# Fitting a minibinder to a PorT family protein

A histidine stands out among the phenylalanines and glycines on the strands of a PorT family protein from *Xanthomarina gelatinilytica*. That mostly oily surface is the site for an 85-residue helical minibinder.

Target sequence: MKKQFILFVFIFTCSLSQAQDLSYGVVFGGNYLHPQVKNSSGSISSQNPDRPNIHLGGFISYQFSEKLGVKLNTQYNRIYQNYLYTYSSYTTSNNINALEIIPQVKLNFHPKFYFLSGPRFSFVISVDRDGEDIKDFYKSYLIGAQLGFGFNPSKYFAIEFIGDYGFSDISEAEPIEIKTFGGYLNFAINLESIINK

Starting binder: GDEFEKLKEEFMKLLEEFKKNPENLKLLKKMFKTLIKMLEVADEQEENGNGDDDEELYFEMFMLFPMYFFSLMSHIAAVASKAAQ

Folding the sequences together gives this model.
């Protein structure tokens, strides 16, 4: 068992060292996922958030050619949502902690610029409403789609602007339906370029 | 310089026309082609060593691409809305 694991790690490590078109690093930034409330009969409405959502994670990317590649982001997202319950004049701050897995097609149309597109898979880890655990009112698995573009000011850094639309209703509470739309601003540090300078 | 600014002005004119008719794919394609021409101008200035401003041109391009991106999203929404009729 340990010998087979060591062999697997060795083969995987050697494969990475042979992948000259492979990049990896850190991604972080801010995002906004605006909740659109439906079927509430006006009993609940979304409010402007006090702050942007914050995400942090890692990426791996691979280029099949100068123009075409793929990118995979795995990131933590702290999501802030505010709601007004109209009939009781009650407002809440709902804080969502999610893990996001975002596979993307990367299209490089210039040495410094590229398009990104792909699905977003979100896994809700916890939800807090004013100190109370309310995860049960949220779906555990959320799906969206992203379309954006990126800029490489150097081989070490990237800046990305990405539009996002959530297909999934995030609410477990019938009949209320809440879908999201918004955007991500990403800053990426290419650790592969720094290490293999 | 002067060529880059002329192309930028053309892009902005196309953007205003597109806003009036987001279903017009020809305008959207011309907007993208104009941005690509601007990148070619920036590349030529970097290659010729016309100075310290060529990195600024690439950053200006980064500020312009969101306008095209939102136009693309508007086009997709307009076409999808029409198809649902």
């Amino acid at each position: 068992m340990k010998k087979q694991f060591i062999l697997f790690v060795f083969i995987f490590t050697c494969s990475l060292s042979q992948a000259q078109d492979l990049s990896y690093g850190v991604v972080f930034g801010g995002n906004y996922l605006h909740p659109q409330v439906k079927n509430s009969s006006g009993s609940i409405s979304s409010q402007n958030p006090d702050r942007p959502n914050i995400h942090l994670g890692g990426f791996i990317s691979y280029q099949f050619s100068e123009k075409l590649g793929v990118k995979l982001n795995t990131q933590y997202n702290r999501i802030y949502q505010n709601y007004l319950y109209t009939y009781s004049s009650y407002t809440t701050s709902n804080n969502i902690n999610a893990l996001e897995i975002i596979p993307q097609v990367k299209l490089n149309f210039h040495p410094k610029f590229y398009f990104l597109s792909g699905p977003r898979f979100s896994f809700v880890i916890s939800v807090d409403r004013d100190g109370e655990d309310i995860k049960d009112f949220y779906k555990s698995y959320l799906i969206g789609a992203q379309l954006g573009f990126g800029f490489n000011p150097s081989k070490y850094f990237a800046i990305e602007f990405i539009g996002d639309y959530g297909f999934s209703d995030i609410s477990e509470a019938e009949p209320i339906e809440i879908k999201t739309f918004g955007g991500y601003l990403n800053f990426a540090i290419n650790l592969e370029s720094i290490i293999n300078k | 310089g002067d060529e880059f600014e002329k192309l930028k002005e053309e892009f902005m004119k196309l953007l205003e026309e597109f806003k009036k008719n987001p279903e017009n794919l020809k305008l959207l394609k011309k907007m993208f082609k104009t941005l690509i021409k601007m990148l070619e101008v920036a590349d030529e200035q970097e290659e010729n060593g016309n100075g310290d401003d060529d990195e600024e041109l690439y950053f200006e391009m980064f500020m312009l691409f969101p306008m095209y991106f939102f136009s693309l999203m508007s086009h997709i929404a307009a076409v999808a809305s029409k198809a649902a009729q």

The structures and binding effects described here may be plausible, but they are predictions that no experiment has checked. Mutations are always in the binder, and each variant is compared with the incumbent, the best design so far.

## 1. What does F69L+F70V do?

On the binder's third helix, F69 covers target residues L147, G148, F161 and G163, while F70 leans on F161. Shrinking both is expected to reduce affinity. The variant has no reliable bound structure, so the cause is uncertain, though losing both rings together may leave too little surface against F161.

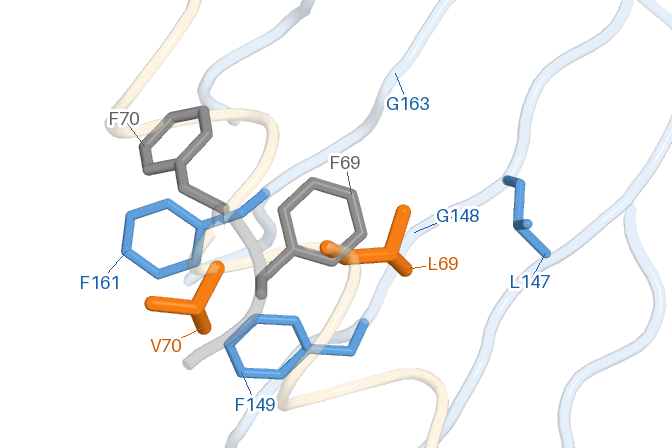
F69L+F70V beside target L147, F161 and G163, with old side chains gray, new ones orange and target residues blue. Throughout, dashed lines are the polar contacts of just the one model drawn; the text counts only contacts that most of the models share.

## 2. How does F32L+F62T fare?

F32, on the second helix, touches the target's F115, and F62, on the third, nestles against its F149, F151 and I159. The predicted effect is negative, and no clear binding mode emerges. A small, polar threonine may be a poor substitute in such oily surroundings, but F32L could also contribute.

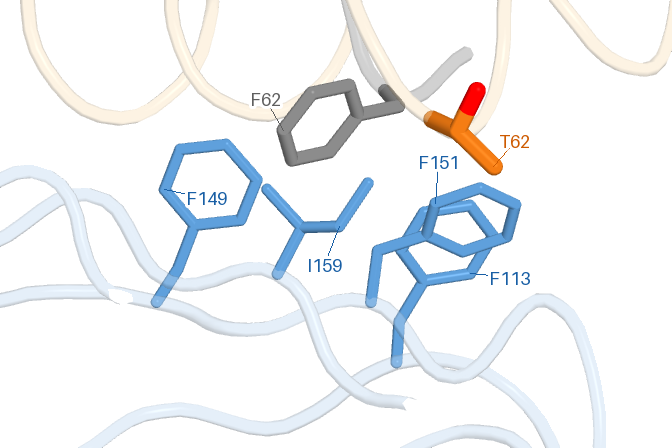
F62T overlaid on the incumbent's pose, near target F149, F151 and I159.

## 3. What comes of L39S+D43L+P66M?

In the second helix, L39 rests on target F109, H110 and F113, and D43 hydrogen-bonds to H110. P66, in the third, meets target F149. This combination is expected to hurt binding. Its placement is unresolved, but serine offers little hydrophobic surface, and leucine cannot make aspartate's hydrogen bond.

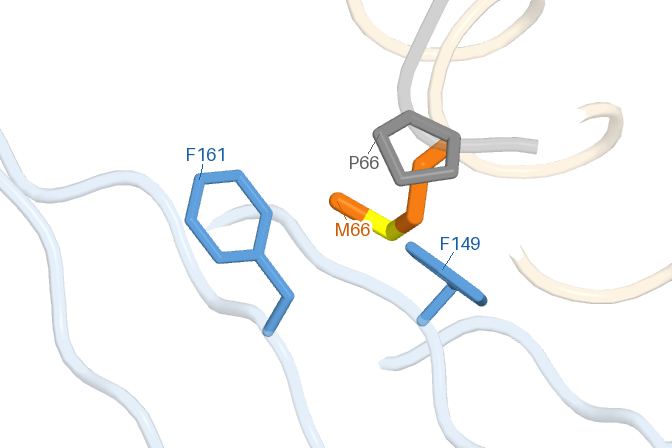
P66M overlaid on the incumbent's pose, near target F149 and F161.

## 4. What about L39F+D43E+Y58L?

L39 and D43 both contact the target's H110, as does third-helix Y58, which also reaches K112 and F151. Predicted affinity drops, and the variant finds no dependable position. Enlarging two side chains and shrinking another may upset the fit around the histidine, even though glutamate keeps the negative charge.

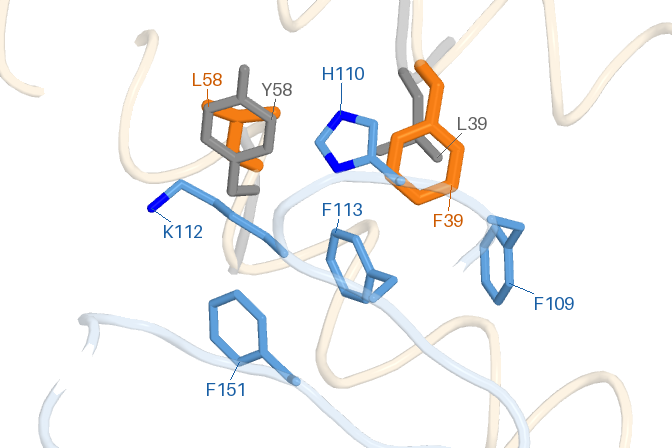
L39F and Y58L overlaid on the incumbent's pose, around target H110, K112 and F113.

## 5. What happens with E55M+F65L?

Both positions lie on the third helix, where E55 only grazes target K112 and F65 contacts F109, F113 and F149. The pair is expected to enhance affinity greatly and becomes the incumbent.

M55 now lies against target F151 and P153. L65 keeps F113 and F149 but releases F109, and the binder's I36 also loosens from F109. Methionine plausibly extends the hydrophobic interface where glutamate did little, although neither mutation is tried alone.

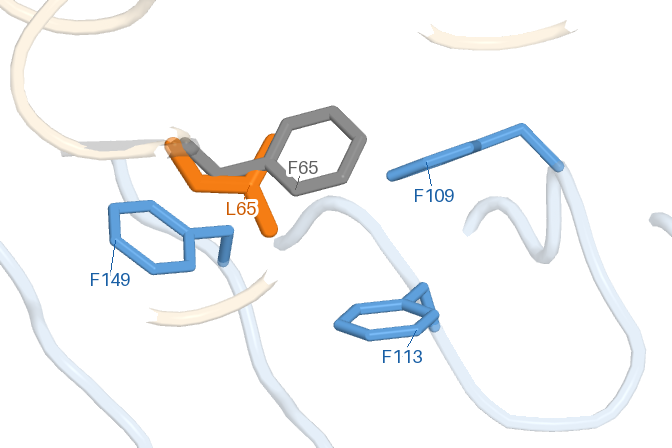
F65L with target F109, F113 and F149.

## 6. Where does I36Q+M61V+P66V lead?

Second-helix I36 now just brushes target F109, while in the third helix M61 touches F113 and P66 touches F149. The predicted effect is positive, so all three mutations carry forward.

Q36 makes no lasting contact, V61 holds on to F113, and V66 reaches F161 as well as F149. Replacing proline also restores a backbone hydrogen-bond donor, which may steady the helix, but the credit cannot be divided.

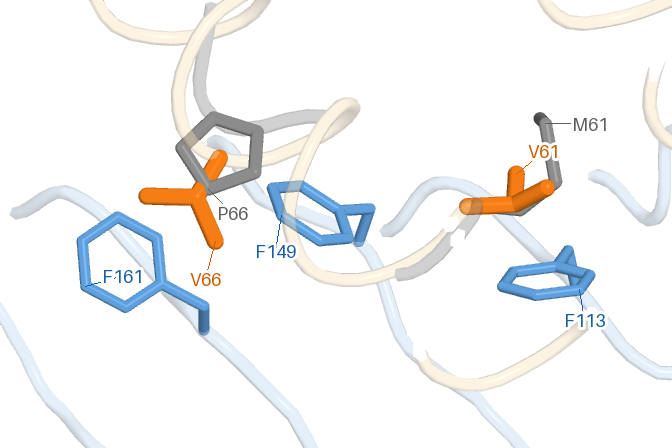
P66V and M61V with target F113, F149 and F161.

## 7. What follows from F59K+F62Y?

F59, on the third helix, sits against target F151 and P153, and F62 against F113, F149, F151 and I159. These mutations are expected to hurt badly, and no convincing complex forms. Either lysine's charge or tyrosine's hydroxyl could be costly to bury among nonpolar side chains.

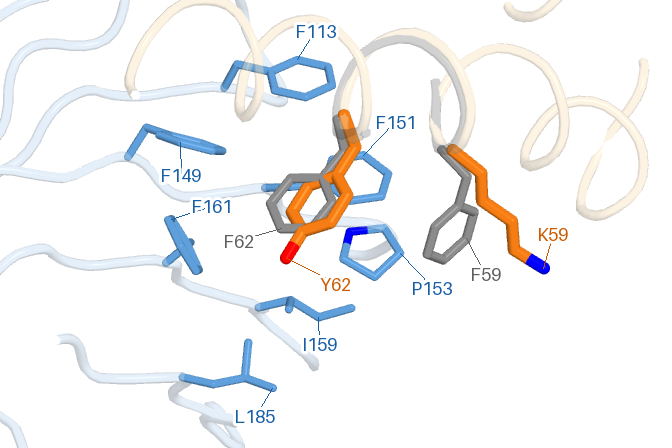
F62Y and F59K overlaid on the incumbent's pose, near target F149, F151, P153 and I159.

## 8. What does F69T do on its own?

F69 spreads across target L147, G148, F149, F161 and G163. The predicted effect of threonine here is strongly positive, making this the new incumbent.

T69 touches only L147 and F161, but the interface shifts around it. The binder's F62 leaves F113 and gains G150 and E160, F32 trades F115 for F149, and F59 loses P153. The smaller residue may let the helix settle differently, bringing F62 over G150, where the lack of a side chain leaves room for a ring. Variant 1 also shrinks position 69, but to leucine and alongside F70V, so it is a different test.

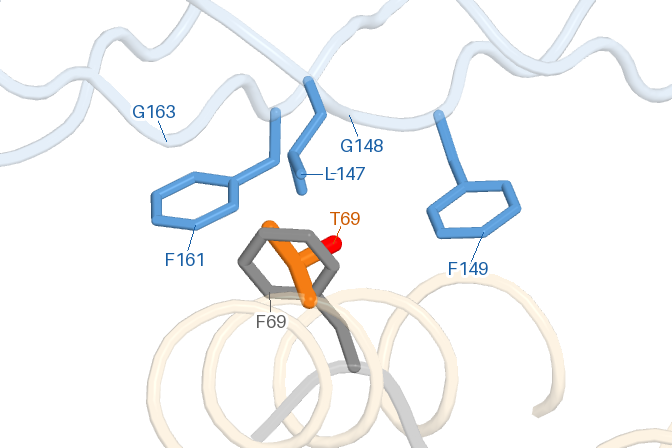
F69T with target L147, G148, F149, F161 and G163.

## 9. How does F62A+Y68V turn out?

F62 now lies over target G150, F151, I159, E160 and F161, and Y68, farther along the helix, touches F149. A large loss of affinity is expected.

A62 reaches only F113 and F151, and V68 has no stable partner. The binder's F32 and L72 lose F149, while V66 gains it and M73 picks up L147 and F181. Those additions apparently cannot replace two aromatic rings.

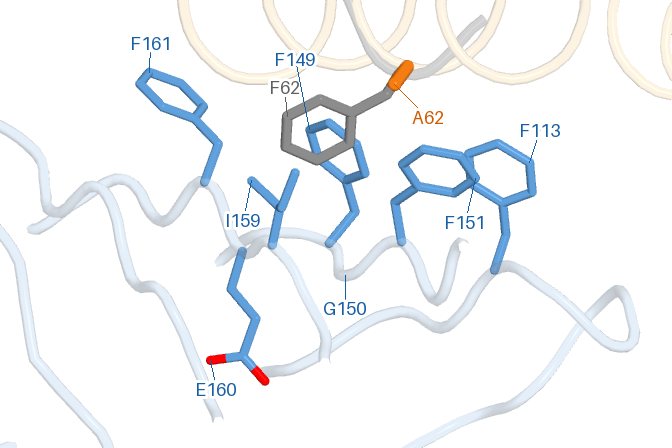
F62A with target residues including G150, F151, I159 and F161.

## 10. What is the effect of L39D+M55L+V66L?

L39 contacts target F109, H110 and F113, M55 contacts K112, F151 and P153, and V66 contacts F161. The prediction is sharply negative, with no trustworthy bound arrangement. A charged aspartate between phenylalanines is the natural suspect, since both leucine substitutions stay hydrophobic, but it is not isolated.

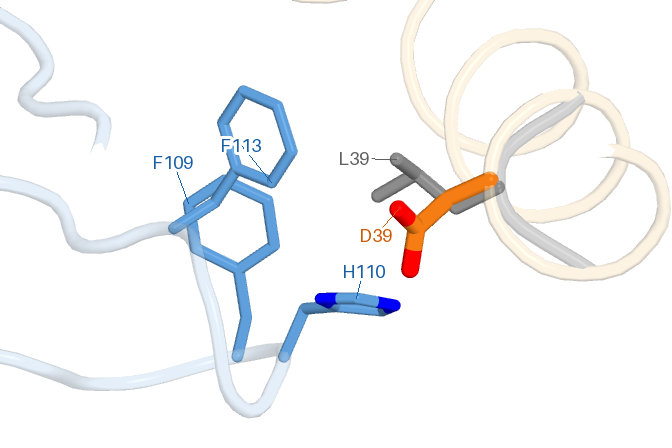
L39D overlaid on the incumbent's pose, near target F109, H110 and F113.

## 11. What do we get from Y58H+Y68W?

Y58 spans target H110, K112, F113 and F151, while Y68 rests on F149. Swapping these rings is expected to reduce affinity substantially.

H58 retains only F113 and F151, and W68 makes no persistent contact. The binder's L39 also loses F109, and F62 loses G150 and F161. Ring size and shape seem to matter, with the disturbance spreading beyond the mutated positions.

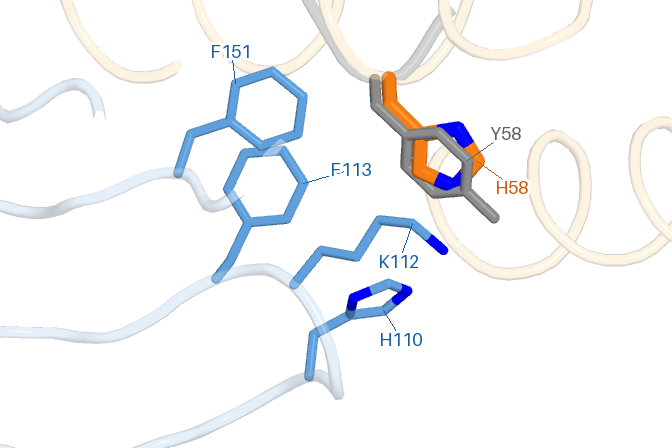
Y58H with target H110, K112, F113 and F151.

## 12. How does the target take F62K+V66K?

F62 and V66 sit a helical turn apart and share the target's F161, with F62 also covering G150 and its neighbors. The lysines are expected to hurt severely, and the binder has no well-defined placement. Burying their charges is probably expensive. Target E160 is close, but adjacent strand residues point opposite ways, so its carboxylate likely faces away.

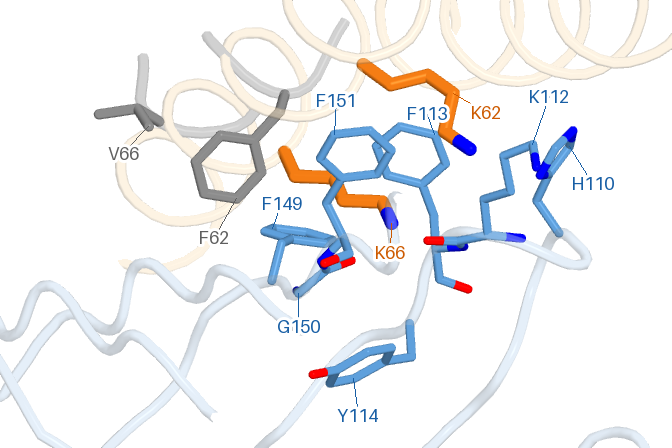
F62K and V66K overlaid on the incumbent's pose, near target F149, G150 and F151.

## 13. What changes with V61A+T69M+F70L?

V61 touches target F113, T69 touches L147 and F161, and F70 also meets F161. Predicted affinity falls steeply.

A61 scarcely reaches F113 and L70 loses steady contact, while M69 adds F149 and G163. The binder's F62 returns to F113 and leaves F161, L65 gains F109, and F32 and L72 lose F149. This resembles the arrangement before F69T, suggesting that bulk at 69 undoes the shift, though the two trimmed side chains may cost something too.

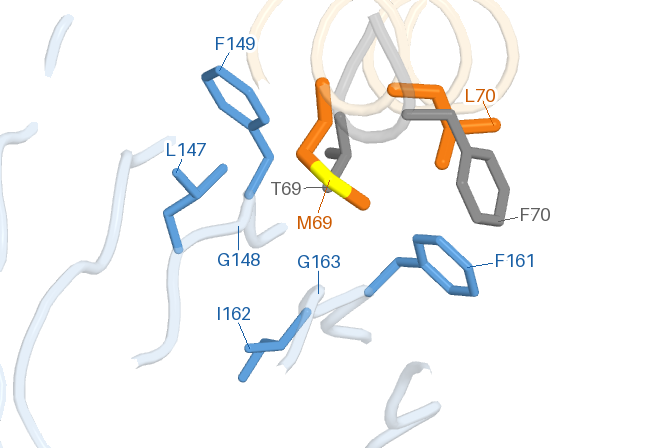
T69M and F70L with target L147, F149, F161 and G163.

## 14. What results from L65K+Y68F+I76T?

Along the third helix, L65 contacts target F113 and F149, Y68 contacts F149, and I76 skims L147. The predicted effect is heavily negative, and no binding geometry can be trusted. Lysine between aromatic rings looks the likeliest problem, although the other mutations cannot be cleared.

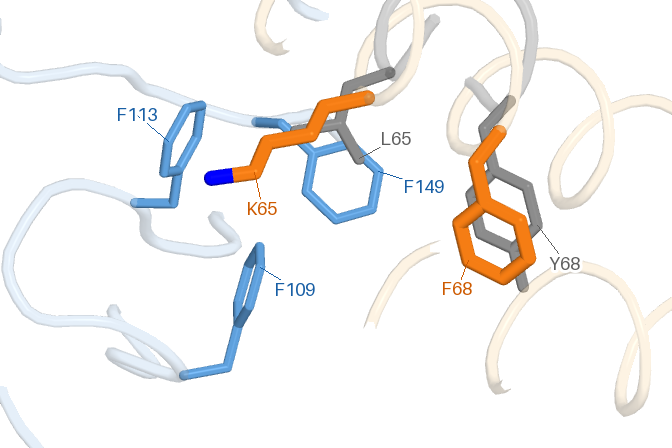
L65K and Y68F overlaid on the incumbent's pose, near target F109, F113 and F149.

## 15. Where does L65F+V66M+S71A land?

L65 lies on target F113 and F149, V66 lies on F161, and nearby S71 has no regular partner. Affinity is expected to stay about the same, so the incumbent remains.

F65 adds F109 as the binder's L39 lets go of it, and F62 regains F113. M66 keeps F161, and A71 stays out of the interface. Positions 65 and 66 appear to allow some hydrophobic variety, which hints that E55M drives the gain in variant 5.

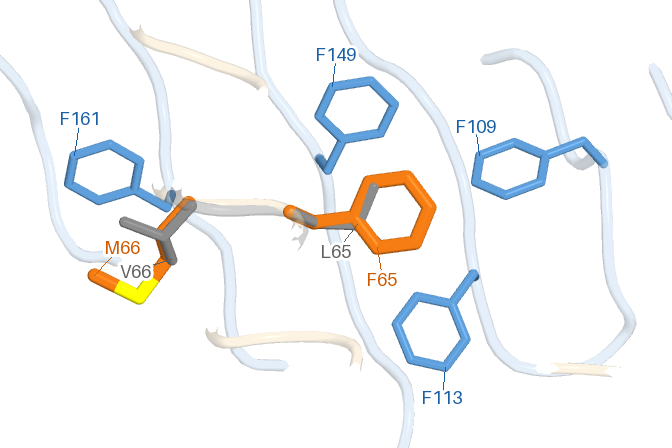
L65F and V66M with target F109, F113, F149 and F161.

## 16. How does F62I+V66W play out?

F62 covers target G150, F151, I159, E160 and F161, with V66 beside it on F161. This exchange is expected to reduce affinity greatly.

I62 keeps F151 and F161 and adds F113 and F149, but loses G150, I159 and E160. W66 touches F149 and F161. The binder's F32 swings from F149 to F115, L65 gains F109 and F115, V61 loses F113, and Y68 loses F149. Branched isoleucine may not lie flat over the glycine, and bulky tryptophan may displace the helix.

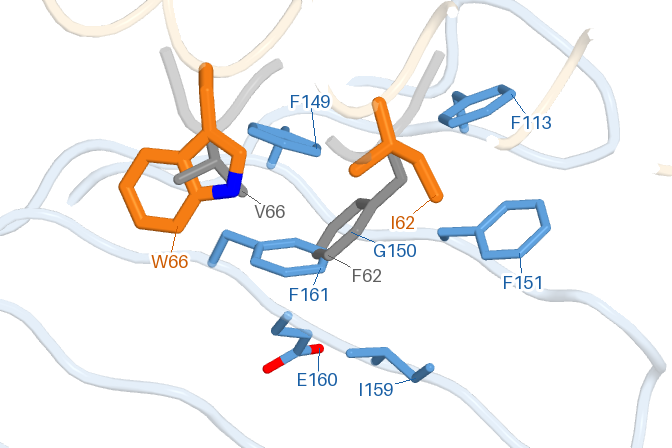
F62I and V66W with target F149, G150, F151, I159 and F161.

## What this target wants

The best design is variant 8, which carries I36Q+E55M+M61V+F65L+P66V+F69T. It has a confidently modelled interface and is expected to bind far better than the start.

Final binder: GDEFEKLKEEFMKLLEEFKKNPENLKLLKKMFKTLQKMLEVADEQEENGNGDDDMELYFEVFMLLVMYTFSLMSHIAAVASKAAQ

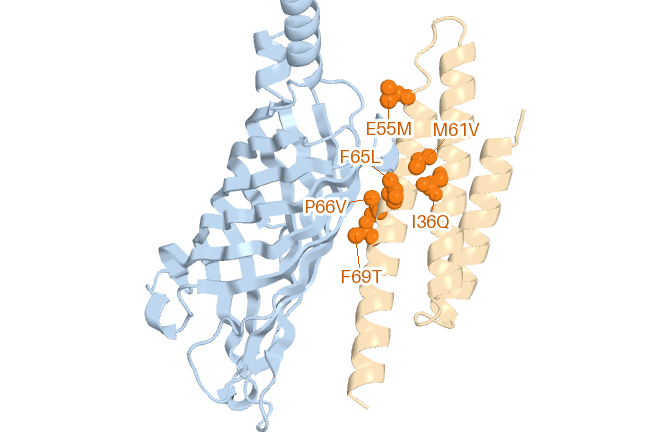
The final complex, with the target pale blue, the binder pale orange and side chains that differ from the start as orange spheres.

The predictions favor a hydrophobic third helix laid across the target's strands, with phenylalanine at 62 over G150 and a small residue, here threonine, at 69. Only F69T is tested alone, so the other preferences are less certain. Methionine suits 55, beside target F151 and P153. Valine serves at 61, leucine or phenylalanine at 65, and valine or methionine at 66. The aromatic F32, Y58, F59, Y68 and F70 are worth keeping, as is L39 against target F109, H110 and F113.

The polar contacts sit at the edge, where the binder's D43 hydrogen-bonds to H110 and its E46 forms a salt bridge with K112. The predictions argue against charges at 39, 59, 62, 65 or 66, against replacing F62, and against putting bulk back at 69, even when it touches more of the target.